# Editing an antibody Fv against a divalent ion tolerance protein

The target is a divalent ion tolerance protein, or possibly one domain of it, from a fungus of uncertain classification. The antibody's site on it spans helices, strands and loops, mixing acidic side chains with small hydrophobic patches.

Target sequence: MSKCVPDIRAIFVTCPNEEIAKKLSRGLLTEKLVACINVIPKVTSMYWWDGEIEESTEVLLMMKTAADKVENVIQHVNENHPYDVPEVISIKIDDGSKEYMNWVTDSVRKPQLQ

Starting Fv: VH: DVQLQESGPSLVKPSQTLSLTCSVTGDLVTLQYWSWIRKFPGNRLEYMGYVDPNGKPEYNPSLKSRISITRDTSKNQYYLDLNSVTTEDTATYYCANDNKGYWGQGTLVTVSA VL: DIVLTQSPATLSVTPGNSVSLSCRASQSIYTLLHWYQQKSHESPRLLIKAASSRMSGIPSRFSGSGSGTDFTLSINSVETEDFGMYFCQQYLTKIKTFGGGTKLEIK

Modelled complex:
Amino acid sequence: MSKCVPDIRAIFVTCPNEEIAKKLSRGLLTEKLVACINVIPKVTSMYWWDGEIEESTEVLLMMKTAADKVENVIQHVNENHPYDVPEVISIKIDDGSKEYMNWVTDSVRKPQLQ
Amino acid sequence: DVQLQESGPSLVKPSQTLSLTCSVTGDLVTLQYWSWIRKFPGNRLEYMGYVDPNGKPEYNPSLKSRISITRDTSKNQYYLDLNSVTTEDTATYYCANDNKGYWGQGTLVTVSA
Amino acid sequence: DIVLTQSPATLSVTPGNSVSLSCRASQSIYTLLHWYQQKSHESPRLLIKAASSRMSGIPSRFSGSGSGTDFTLSINSVETEDFGMYFCQQYLTKIKTFGGGTKLEIK
Repeated sequence: MSKCVPDIRAIFVTCPNEEIAKKLSRGLLTEKLVACINVIPKVTSMYWWDGEIEESTEVLLMMKTAADKVENVIQHVNENHPYDVPEVISIKIDDGSKEYMNWVTDSVRKPQLQ
Repeated sequence: DVQLQESGPSLVKPSQTLSLTCSVTGDLVTLQYWSWIRKFPGNRLEYMGYVDPNGKPEYNPSLKSRISITRDTSKNQYYLDLNSVTTEDTATYYCANDNKGYWGQGTLVTVSA
Repeated sequence: DIVLTQSPATLSVTPGNSVSLSCRASQSIYTLLHWYQQKSHESPRLLIKAASSRMSGIPSRFSGSGSGTDFTLSINSVETEDFGMYFCQQYLTKIKTFGGGTKLEIK
């Protein structure tokens, strides 16, 4: 079966607060590394740290971009995130509305190449 | 360009409180982790603690009830208070964002009668 | 606490020769280790992050390797400006720890 759906990835990043989340989001969008970012506030994060289960309130970013941008997104987050080891993970979007998926691809492409 | 500058007294008497200020330029105290680190005579480094982007501090257990790290977002500064000092607290004190490699110049604090 | 043991404590070298500095952790810290240089009367300078990632502006003669408990900082063809103290720092735990340092001095 011939596939016409572009290879789109969802990327998840957690941030310690909304100010950092929005600053990181603006940087990613400005560099055209992602098409769209959802900022999801008040996520309860639970994890082991220093032998204890920690709970914290964080902000979750869900972004959509083309597969060939994922490495650059990861690098940008690693360089600009306040955590020593930021959470930046990617999943493949198997299918979606065709017009939206095409819009994602177009949004991270430069409008014209020289 | 992130720059950090320590300020405060260079001489403190035993049993008093050592109070230092770190002035941050080129970034906001709300956007990073900001730490205090000291270097003893003999070149031993000790991580004292930090304040996170939400203002929550974490402290080295060895300093537990003696240490306080706070910040003032309007002045873009953060602070170290170390209570009940002894001569063993004589050290060069640095403010830092050590994950990003930004350090102040350091300030020598001598605890002496 | 995670203890970092640096060896040797002092390393004498003639400029132009190469050296290796060791840092050993008391338990696995994966690759969560930084290397710092501190020259006399200066602040620590971050050389290598994450065991092997050289910071921007650090000369290529500096390199880091290792994982788990054993880490090495290598300096090829030591230059006169390289003399000073070298520290490793682990950042696996919230409260980080430093090694005792290696003093690199002229032979």

All structures and binding outcomes here come from computation rather than measurement. Antibody residues are marked HC (heavy chain) or LC (light chain), and unmarked residues belong to the target. Numbering is sequential along each chain.

In the starting model, the first two heavy-chain CDR loops cover the target from Pro16 to Lys23, along with Pro82 and Tyr83. CDR-H3 reaches Glu79, His81 and Asp84, while CDR-L3 meets Asp84, Trp49, Asp50 and Glu54.

## Step 1: HC Asn99→Arg

Here HC Asn99→Arg is examined, and predicted binding is enhanced. The CDR-H3 asparagine rests against target Asp84 and hydrogen-bonds to it. Arginine keeps the packing and forms a salt bridge instead, so pairing opposite charges probably explains the gain. The edit is carried forward.

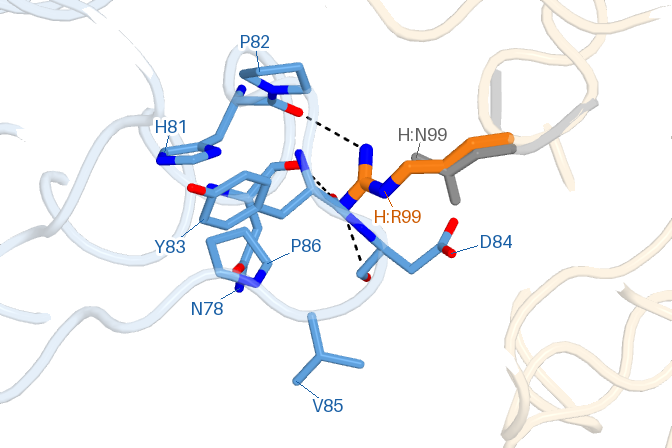
HC Asn99→Arg near Pro82 and Asp84, with the old side chain gray, the new one orange and target residues blue. Throughout, dashed lines are the polar contacts of just the one model drawn; the discussion ignores those that don't recur across predictions.

## Step 2: HC Leu31→Asp + HC Tyr50→Phe + HC Pro53→Gly + LC Lys96→Thr

These edits, placed in the best design so far, shift predicted binding very unfavorably. Beforehand, HC Leu31 lies against Glu19, Ile20 and Lys23, HC Pro53 sits on Pro16 and Ile20, and LC Lys96 pairs with Asp84. HC Tyr50 makes no lasting contact.

The variant cannot be placed reliably on the target and is dropped. An acid beside Glu19, a looser CDR-H2 and a lost positive charge are all plausible causes.

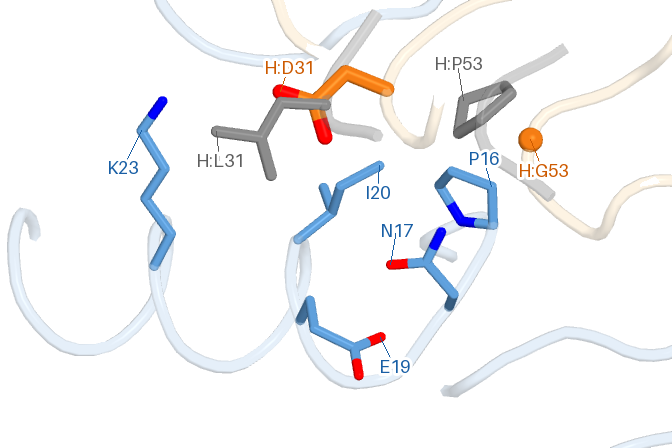
HC Leu31→Asp + HC Pro53→Gly beside target Pro16, Glu19, Ile20 and Lys23.

## Step 3: HC Pro53→Leu + LC Leu92→Phe

When this pair is applied, binding is expected to weaken sharply. Besides its packing, HC Pro53 makes a backbone hydrogen bond to Asn17, whereas LC Leu92 in CDR-L3 only grazes Trp49. No dependable complex emerges. Replacing the compact, rigid proline may disturb CDR-H2, although the larger light-chain residue could also contribute. Neither edit is kept.

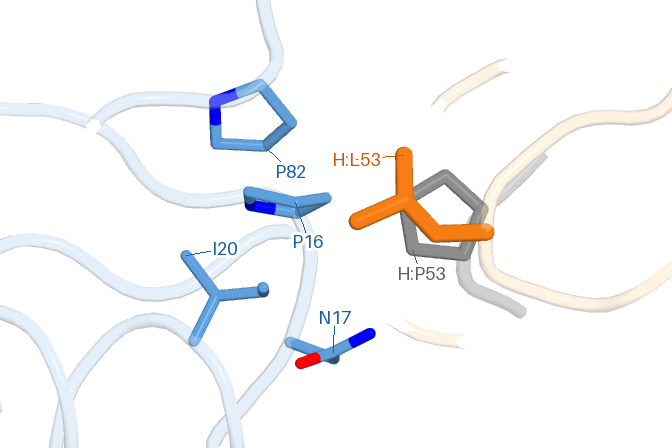
HC Pro53→Leu with target Pro16, Asn17, Ile20 and Pro82.

## Step 4: HC Pro53→Leu + HC Arg99→Lys

This variant's predicted engagement with the target fades badly, and it is discarded. Again the binding geometry is uncertain. Lysine preserves the charge facing Asp84 but lacks arginine's broad, flat tip. Since this step and the previous one share the proline edit, that edit is the stronger suspect, though neither step isolates it.

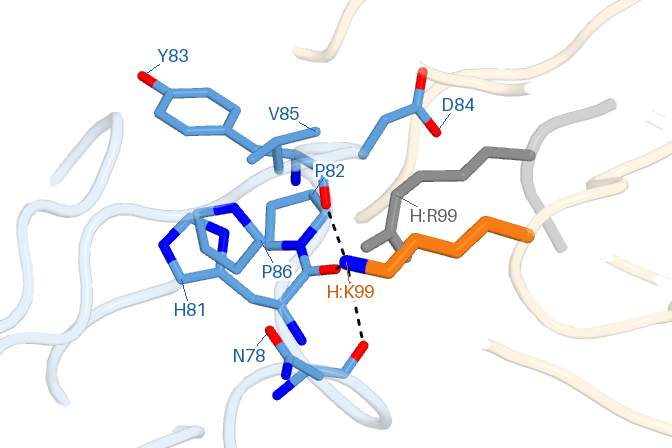
HC Arg99→Lys beside the target loop from His81 to Pro86.

## Step 5: LC Leu92→Lys

Introducing LC Leu92→Lys leaves predicted affinity about the same. Both residues merely brush Trp49, which suggests that this side chain is too peripheral for the change from hydrophobic to charged to matter. Leucine stays.

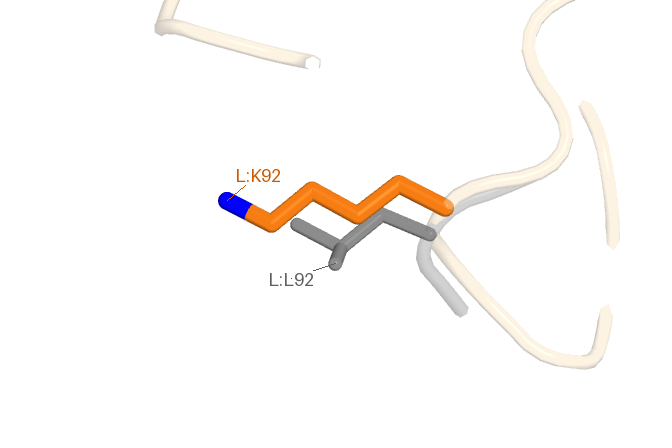
LC Leu92→Lys, with no target residue near enough to draw.

## Step 6: LC Tyr91→Arg + LC Thr93→Ser

Here two CDR-L3 edits are examined, and modelled binding is enhanced. LC Arg91 lies against Asp84 as the tyrosine did and adds a salt bridge. LC Ser93, like the threonine, hardly reaches the target.

Nearby contacts rearrange. HC Arg99 gives up its own salt bridge to Asp84, gaining packing against Pro82 and a hydrogen bond to its backbone. LC Leu32 meets Val85, and HC Lys100 loses its bond to the His81 backbone. The new charge pair is the likeliest source of the gain, but the edits are not tested separately. Both are carried forward.

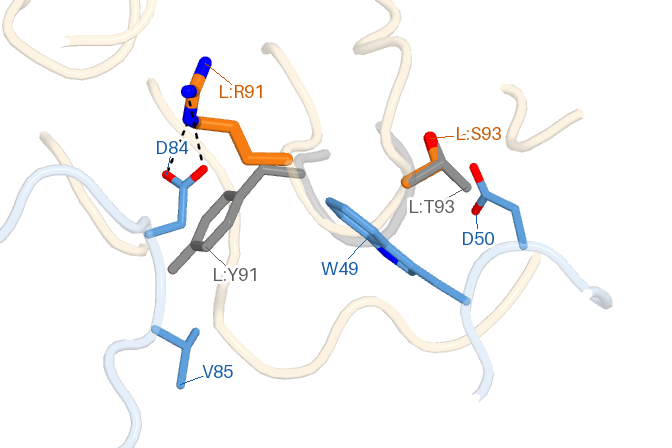
LC Tyr91→Arg + LC Thr93→Ser with target Trp49, Asp50, Asp84 and Val85.

## Step 7: HC Tyr33→Arg + LC Ser93→His

This pair, placed in the best design so far, shifts predicted binding unfavorably. HC Tyr33 in CDR-H1 rests on Pro82 and Tyr83, while arginine keeps only Tyr83. LC His93 has no stable contact, and neighboring LC Leu92 loses a backbone hydrogen bond to Trp49. Either that loss or a charged group's poorer fit against the target's rings could explain the result. The pair is set aside.

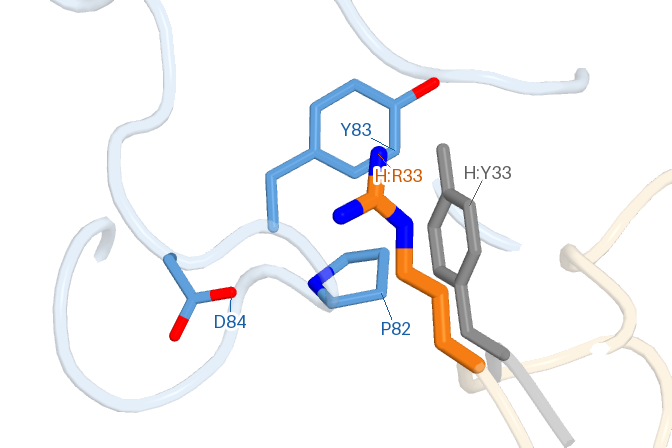
HC Tyr33→Arg near target Pro82, Tyr83 and Asp84.

## Step 8: HC Tyr33→Ser + LC Lys94→Ser

When these edits are applied, modelled binding weakens greatly. LC Lys94 in CDR-L3 lies along Trp49, Asp50 and Glu54, bonds to Asp50 through its backbone and forms a salt bridge with Glu54. Lysine suits such a spot, offering a hydrocarbon stem to the ring and a positive tip to the acid.

Neither short serine holds on to the target, and the LC Leu92 bond to Trp49 also goes. Stripping contacts from two separate patches probably accounts for the large drop, and both edits are rejected.

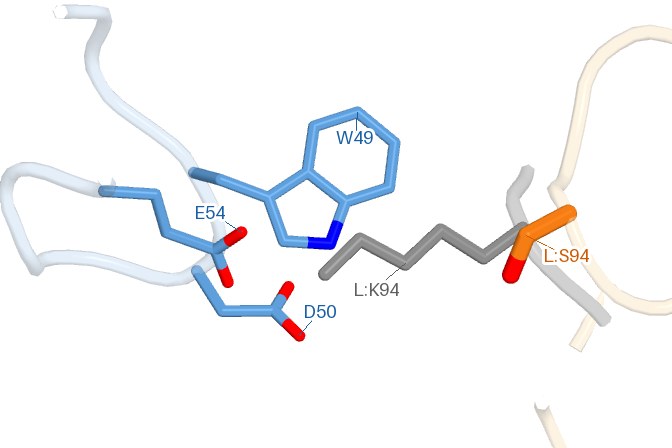
LC Lys94→Ser beside target Trp49, Asp50 and Glu54.

## Step 9: HC Thr30→Ser + HC Arg99→Asn + LC Arg91→Tyr + LC Ser93→Thr

This variant's engagement is predicted to fade steeply. It amounts to the starting design with a serine in CDR-H1, which keeps the threonine's hydrogen bond to Glu19 but not its backbone bond to Asn17. Also gone are the LC Arg91 salt bridge, the LC Leu32 contact with Val85 and the LC Lys94 bond to Asp50. Undoing the earlier gains may be explanation enough, and the best design so far stands.

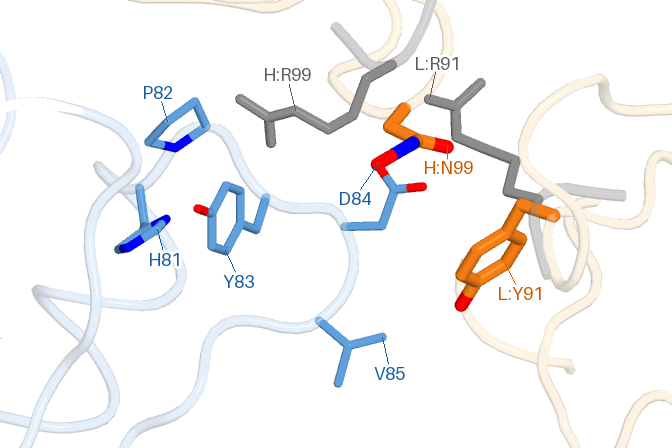
HC Arg99→Asn + LC Arg91→Tyr around target Pro82, Asp84 and Val85.

## Step 10: HC Tyr33→Asn + HC Arg99→Leu

Introducing this pair leaves predicted affinity roughly unchanged. HC Asn33 only skims Pro82, and HC Leu99 packs against Pro82 and Asp84 without arginine's hydrogen bonds to the His81 and Pro82 backbone. The contacts do not explain why these losses cost so little. Perhaps HC position 99 can do without a charge now that LC Arg91 pairs with Asp84. The pair is not adopted.

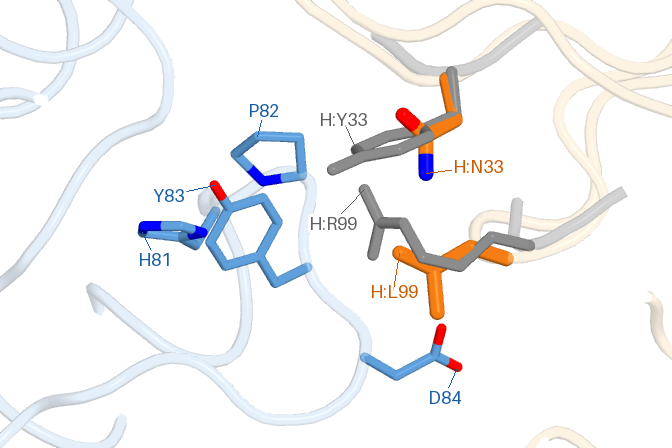
HC Tyr33→Asn + HC Arg99→Leu beside target His81 through Asp84.

## Step 11: HC Tyr33→Phe + HC Arg99→Leu + HC Lys100→Arg + LC Tyr30→Arg

Here four edits are examined together, and computed binding is enhanced. HC Phe33 retains the packing against Pro82 and Tyr83, so that contact needs no hydroxyl. HC Leu99 stays against Asp84 but lacks arginine's links to His81 and Pro82. HC Arg100 hydrogen-bonds to the backbone of Glu79 and His81, where the lysine had no stable hold. LC position 30, in CDR-L1, makes no lasting contact either way.

Arginine's tip is well suited to backbone carbonyls, which makes HC Arg100 a plausible contributor, but no single edit can be credited. All four are carried forward.

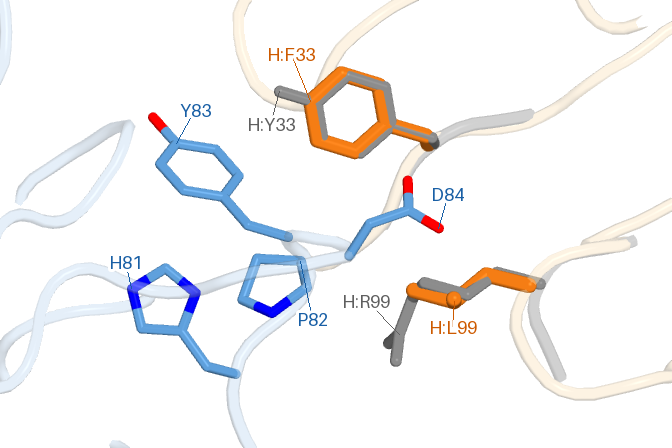
HC Tyr33→Phe + HC Arg99→Leu with target His81, Pro82, Tyr83 and Asp84.

## Step 12: HC Leu31→Tyr + HC Phe33→Leu

These CDR-H1 edits, placed in the best design so far, shift predicted binding unfavorably. HC Tyr31 still touches Glu19 and Lys23 but misses Ile20, and adjacent HC Thr30 loses its backbone bond to Asn17. HC Leu33 keeps the phenylalanine's partners. The bulky tyrosine may fit the target helix poorly, though losing the phenylalanine ring could matter too. Neither edit is kept.

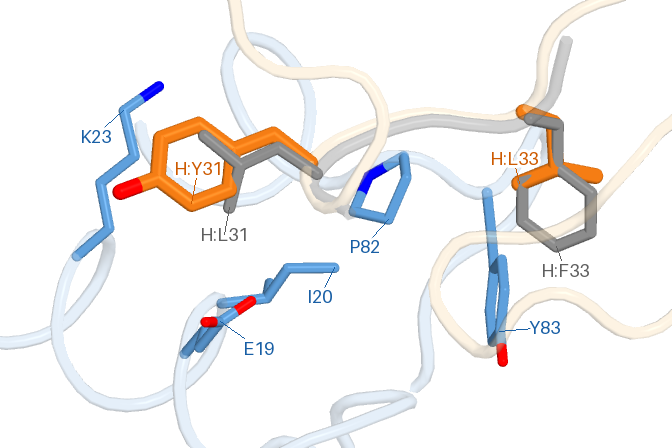
HC Leu31→Tyr + HC Phe33→Leu near target Glu19, Ile20, Lys23, Pro82 and Tyr83.

## Step 13: HC Phe33→Asn + HC Pro53→Gln + HC Asn54→His + HC Arg100→Tyr

When this set is applied, binding is expected to weaken severely. It alters every heavy-chain CDR, including HC Asn54, which hydrogen-bonds to Asn17 and the Pro16 backbone. With no trustworthy model of the complex, the new contacts are unknown. The result is consistent with a sensitive CDR-H2 without proving it, and the set is dropped.

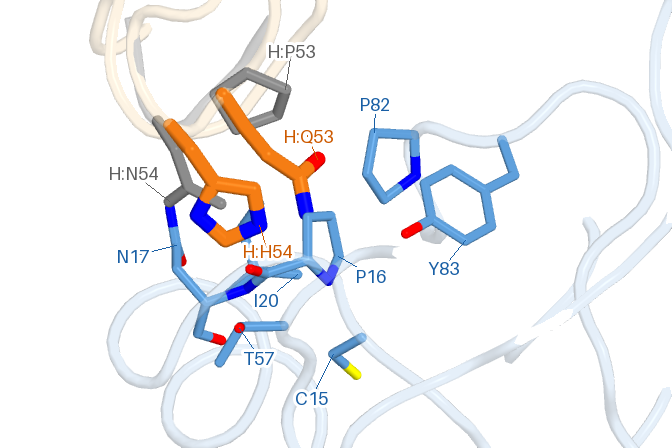
HC Pro53→Gln + HC Asn54→His, overlaid on the earlier design's pose, near target Pro16, Asn17 and Ile20.

## Step 14: HC Pro53→Glu

The HC Pro53→Glu variant's predicted engagement fades sharply. Glutamate keeps the contacts with Pro16, Asn17 and Ile20 and even reaches Pro82, but HC Phe33 loses its packing against Pro82 and Tyr83.

This single edit shows that the position itself matters. Proline probably shapes the loop while fitting a small nonpolar patch, a role that leucine, glycine and glutamine would also struggle to fill. It stays.

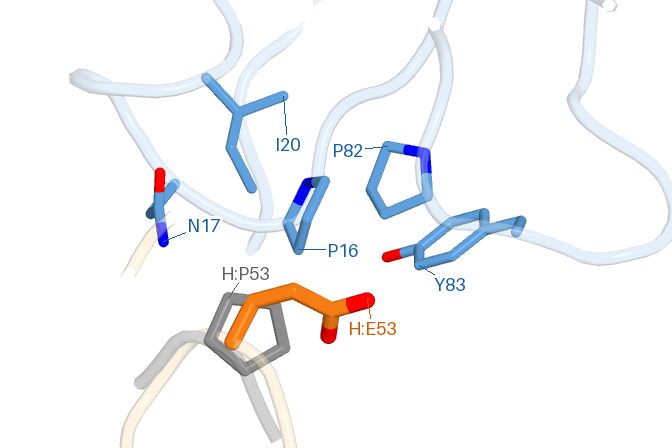
HC Pro53→Glu among target Pro16, Asn17, Ile20, Pro82 and Tyr83.

## Step 15: HC Leu99→Asn + HC Arg100→Lys + LC Arg91→Tyr + LC Ser93→Thr

Introducing these reversions greatly decreases predicted affinity. HC Lys100 bonds to the backbone of His81 but not Glu79, the LC Arg91 salt bridge disappears, and LC Lys94 loses its bond to Asp50. Asp84 regains a hydrogen bond from HC Asn99 and a salt bridge from LC Lys96, apparently without making up the difference. The edited CDR-H3 and CDR-L3 residues matter as a group and remain in place.

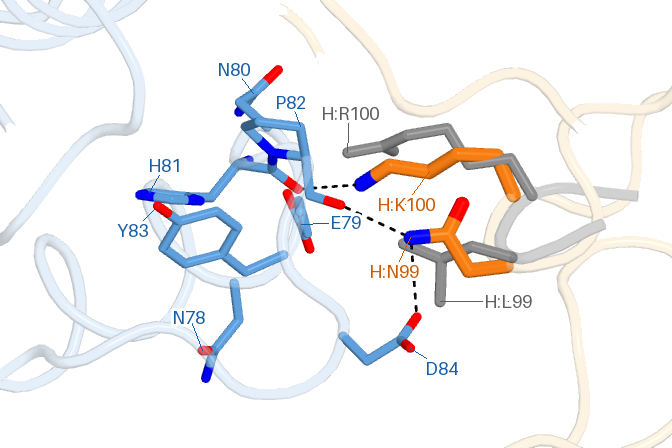
HC Leu99→Asn + HC Arg100→Lys beside target Glu79, His81 and Asp84.

## Step 16: HC Arg100→Tyr

Here HC Arg100→Tyr is examined, and predicted binding is essentially unaffected. Tyrosine also hydrogen-bonds to the Glu79 and His81 backbone, and it packs against those residues as well. Reach and hydrogen bonding therefore seem more important here than charge. Arginine is retained.

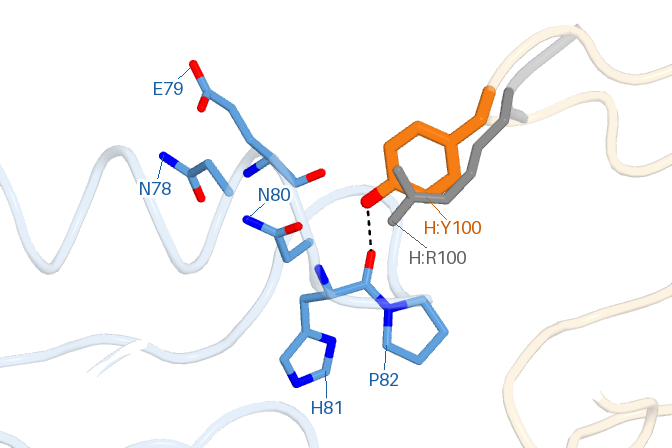
HC Arg100→Tyr with target Glu79, Asn80 and His81.

## Step 17: HC Leu99→Met

HC Leu99→Met, placed in the best design so far, leaves modelled binding about where it was. The flexible methionine touches Pro82 as well as Asp84, with no evident benefit. The position appears to accept either nonpolar side chain, and leucine stays.

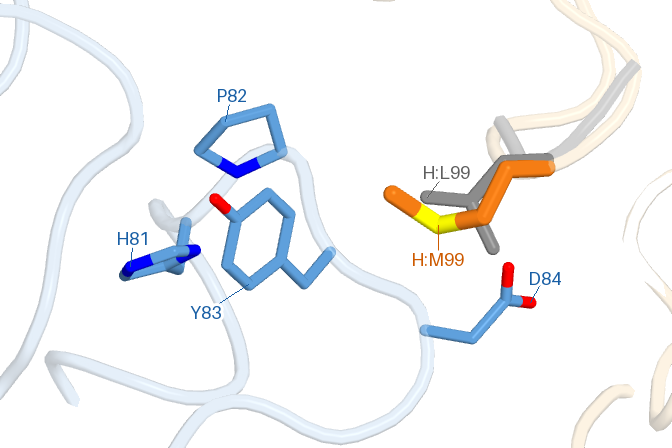
HC Leu99→Met near target Pro82 and Asp84.

## Step 18: HC Arg100→Gln + LC Lys94→Val

When this pair is applied, binding is expected to weaken. The shorter HC Gln100 scarcely reaches Glu79 and His81. LC Val94 keeps Trp49 but loses the Glu54 salt bridge and the backbone bond to Asp50, while LC Leu92 loses its bond to Trp49. Both edits remove polar contacts, so either may be responsible, and neither is kept.

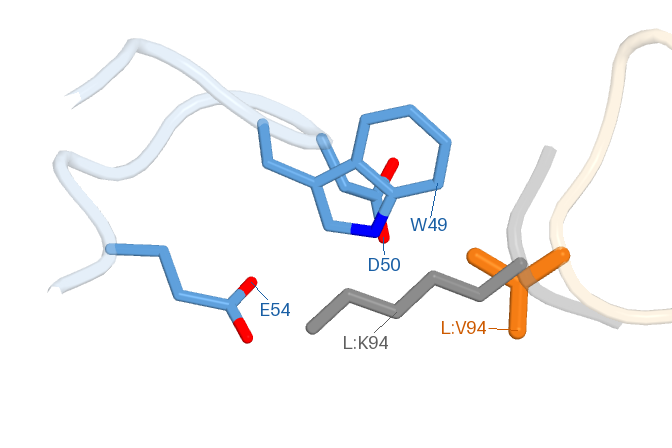
LC Lys94→Val beside target Trp49, Asp50 and Glu54.

## The resulting design

The best design overall comes from step 11, and its predicted binding is far better than that of the start. It carries HC Tyr33→Phe + HC Asn99→Leu + HC Lys100→Arg + LC Tyr30→Arg + LC Tyr91→Arg + LC Thr93→Ser. Its interface is modelled with confidence, though whether it really binds is unknown.

Final Fv: VH: DVQLQESGPSLVKPSQTLSLTCSVTGDLVTLQFWSWIRKFPGNRLEYMGYVDPNGKPEYNPSLKSRISITRDTSKNQYYLDLNSVTTEDTATYYCANDLRGYWGQGTLVTVSA VL: DIVLTQSPATLSVTPGNSVSLSCRASQSIRTLLHWYQQKSHESPRLLIKAASSRMSGIPSRFSGSGSGTDFTLSINSVETEDFGMYFCQQRLSKIKTFGGGTKLEIK

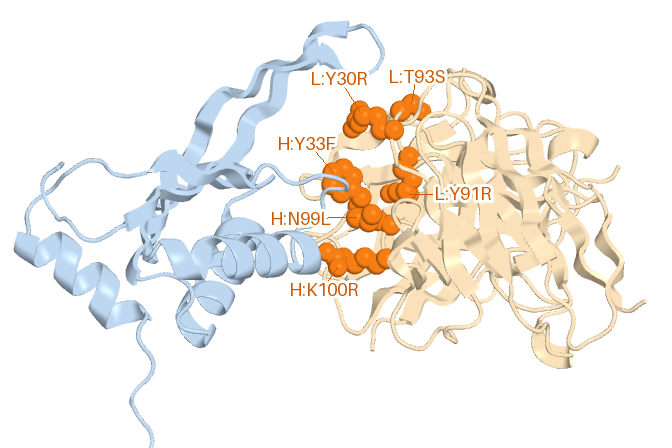
The whole final complex, with the target pale blue, the binder pale orange and side chains that differ from the start as orange spheres.

## What this target wants from a binder

On the light chain, the predictions favor long, positive side chains that meet particular acids: LC Arg91 at Asp84, and LC Lys94 running past Trp49 to Glu54. That evidence comes from combined edits. Adding a charge at the peripheral LC position 92 brings no predicted gain.

On the heavy chain, they favor HC Pro53 against Pro16 and Ile20, with HC Leu31 on the target helix and HC Thr30 and HC Asn54 supplying hydrogen bonds nearby. HC position 100 suits a long hydrogen-bond donor, arginine or tyrosine, that reaches the Glu79 and His81 backbone. With LC Arg91 present, HC position 99 accepts leucine or methionine. An aromatic ring at HC position 33 fits Pro82 and Tyr83, although asparagine is tolerated in one combination.

The predictions argue against replacing HC Pro53, and against reverting the CDR-H3 and CDR-L3 edits together. Less directly, they disfavor shortening LC Lys94 or putting an acid or a bulky ring in place of HC Leu31.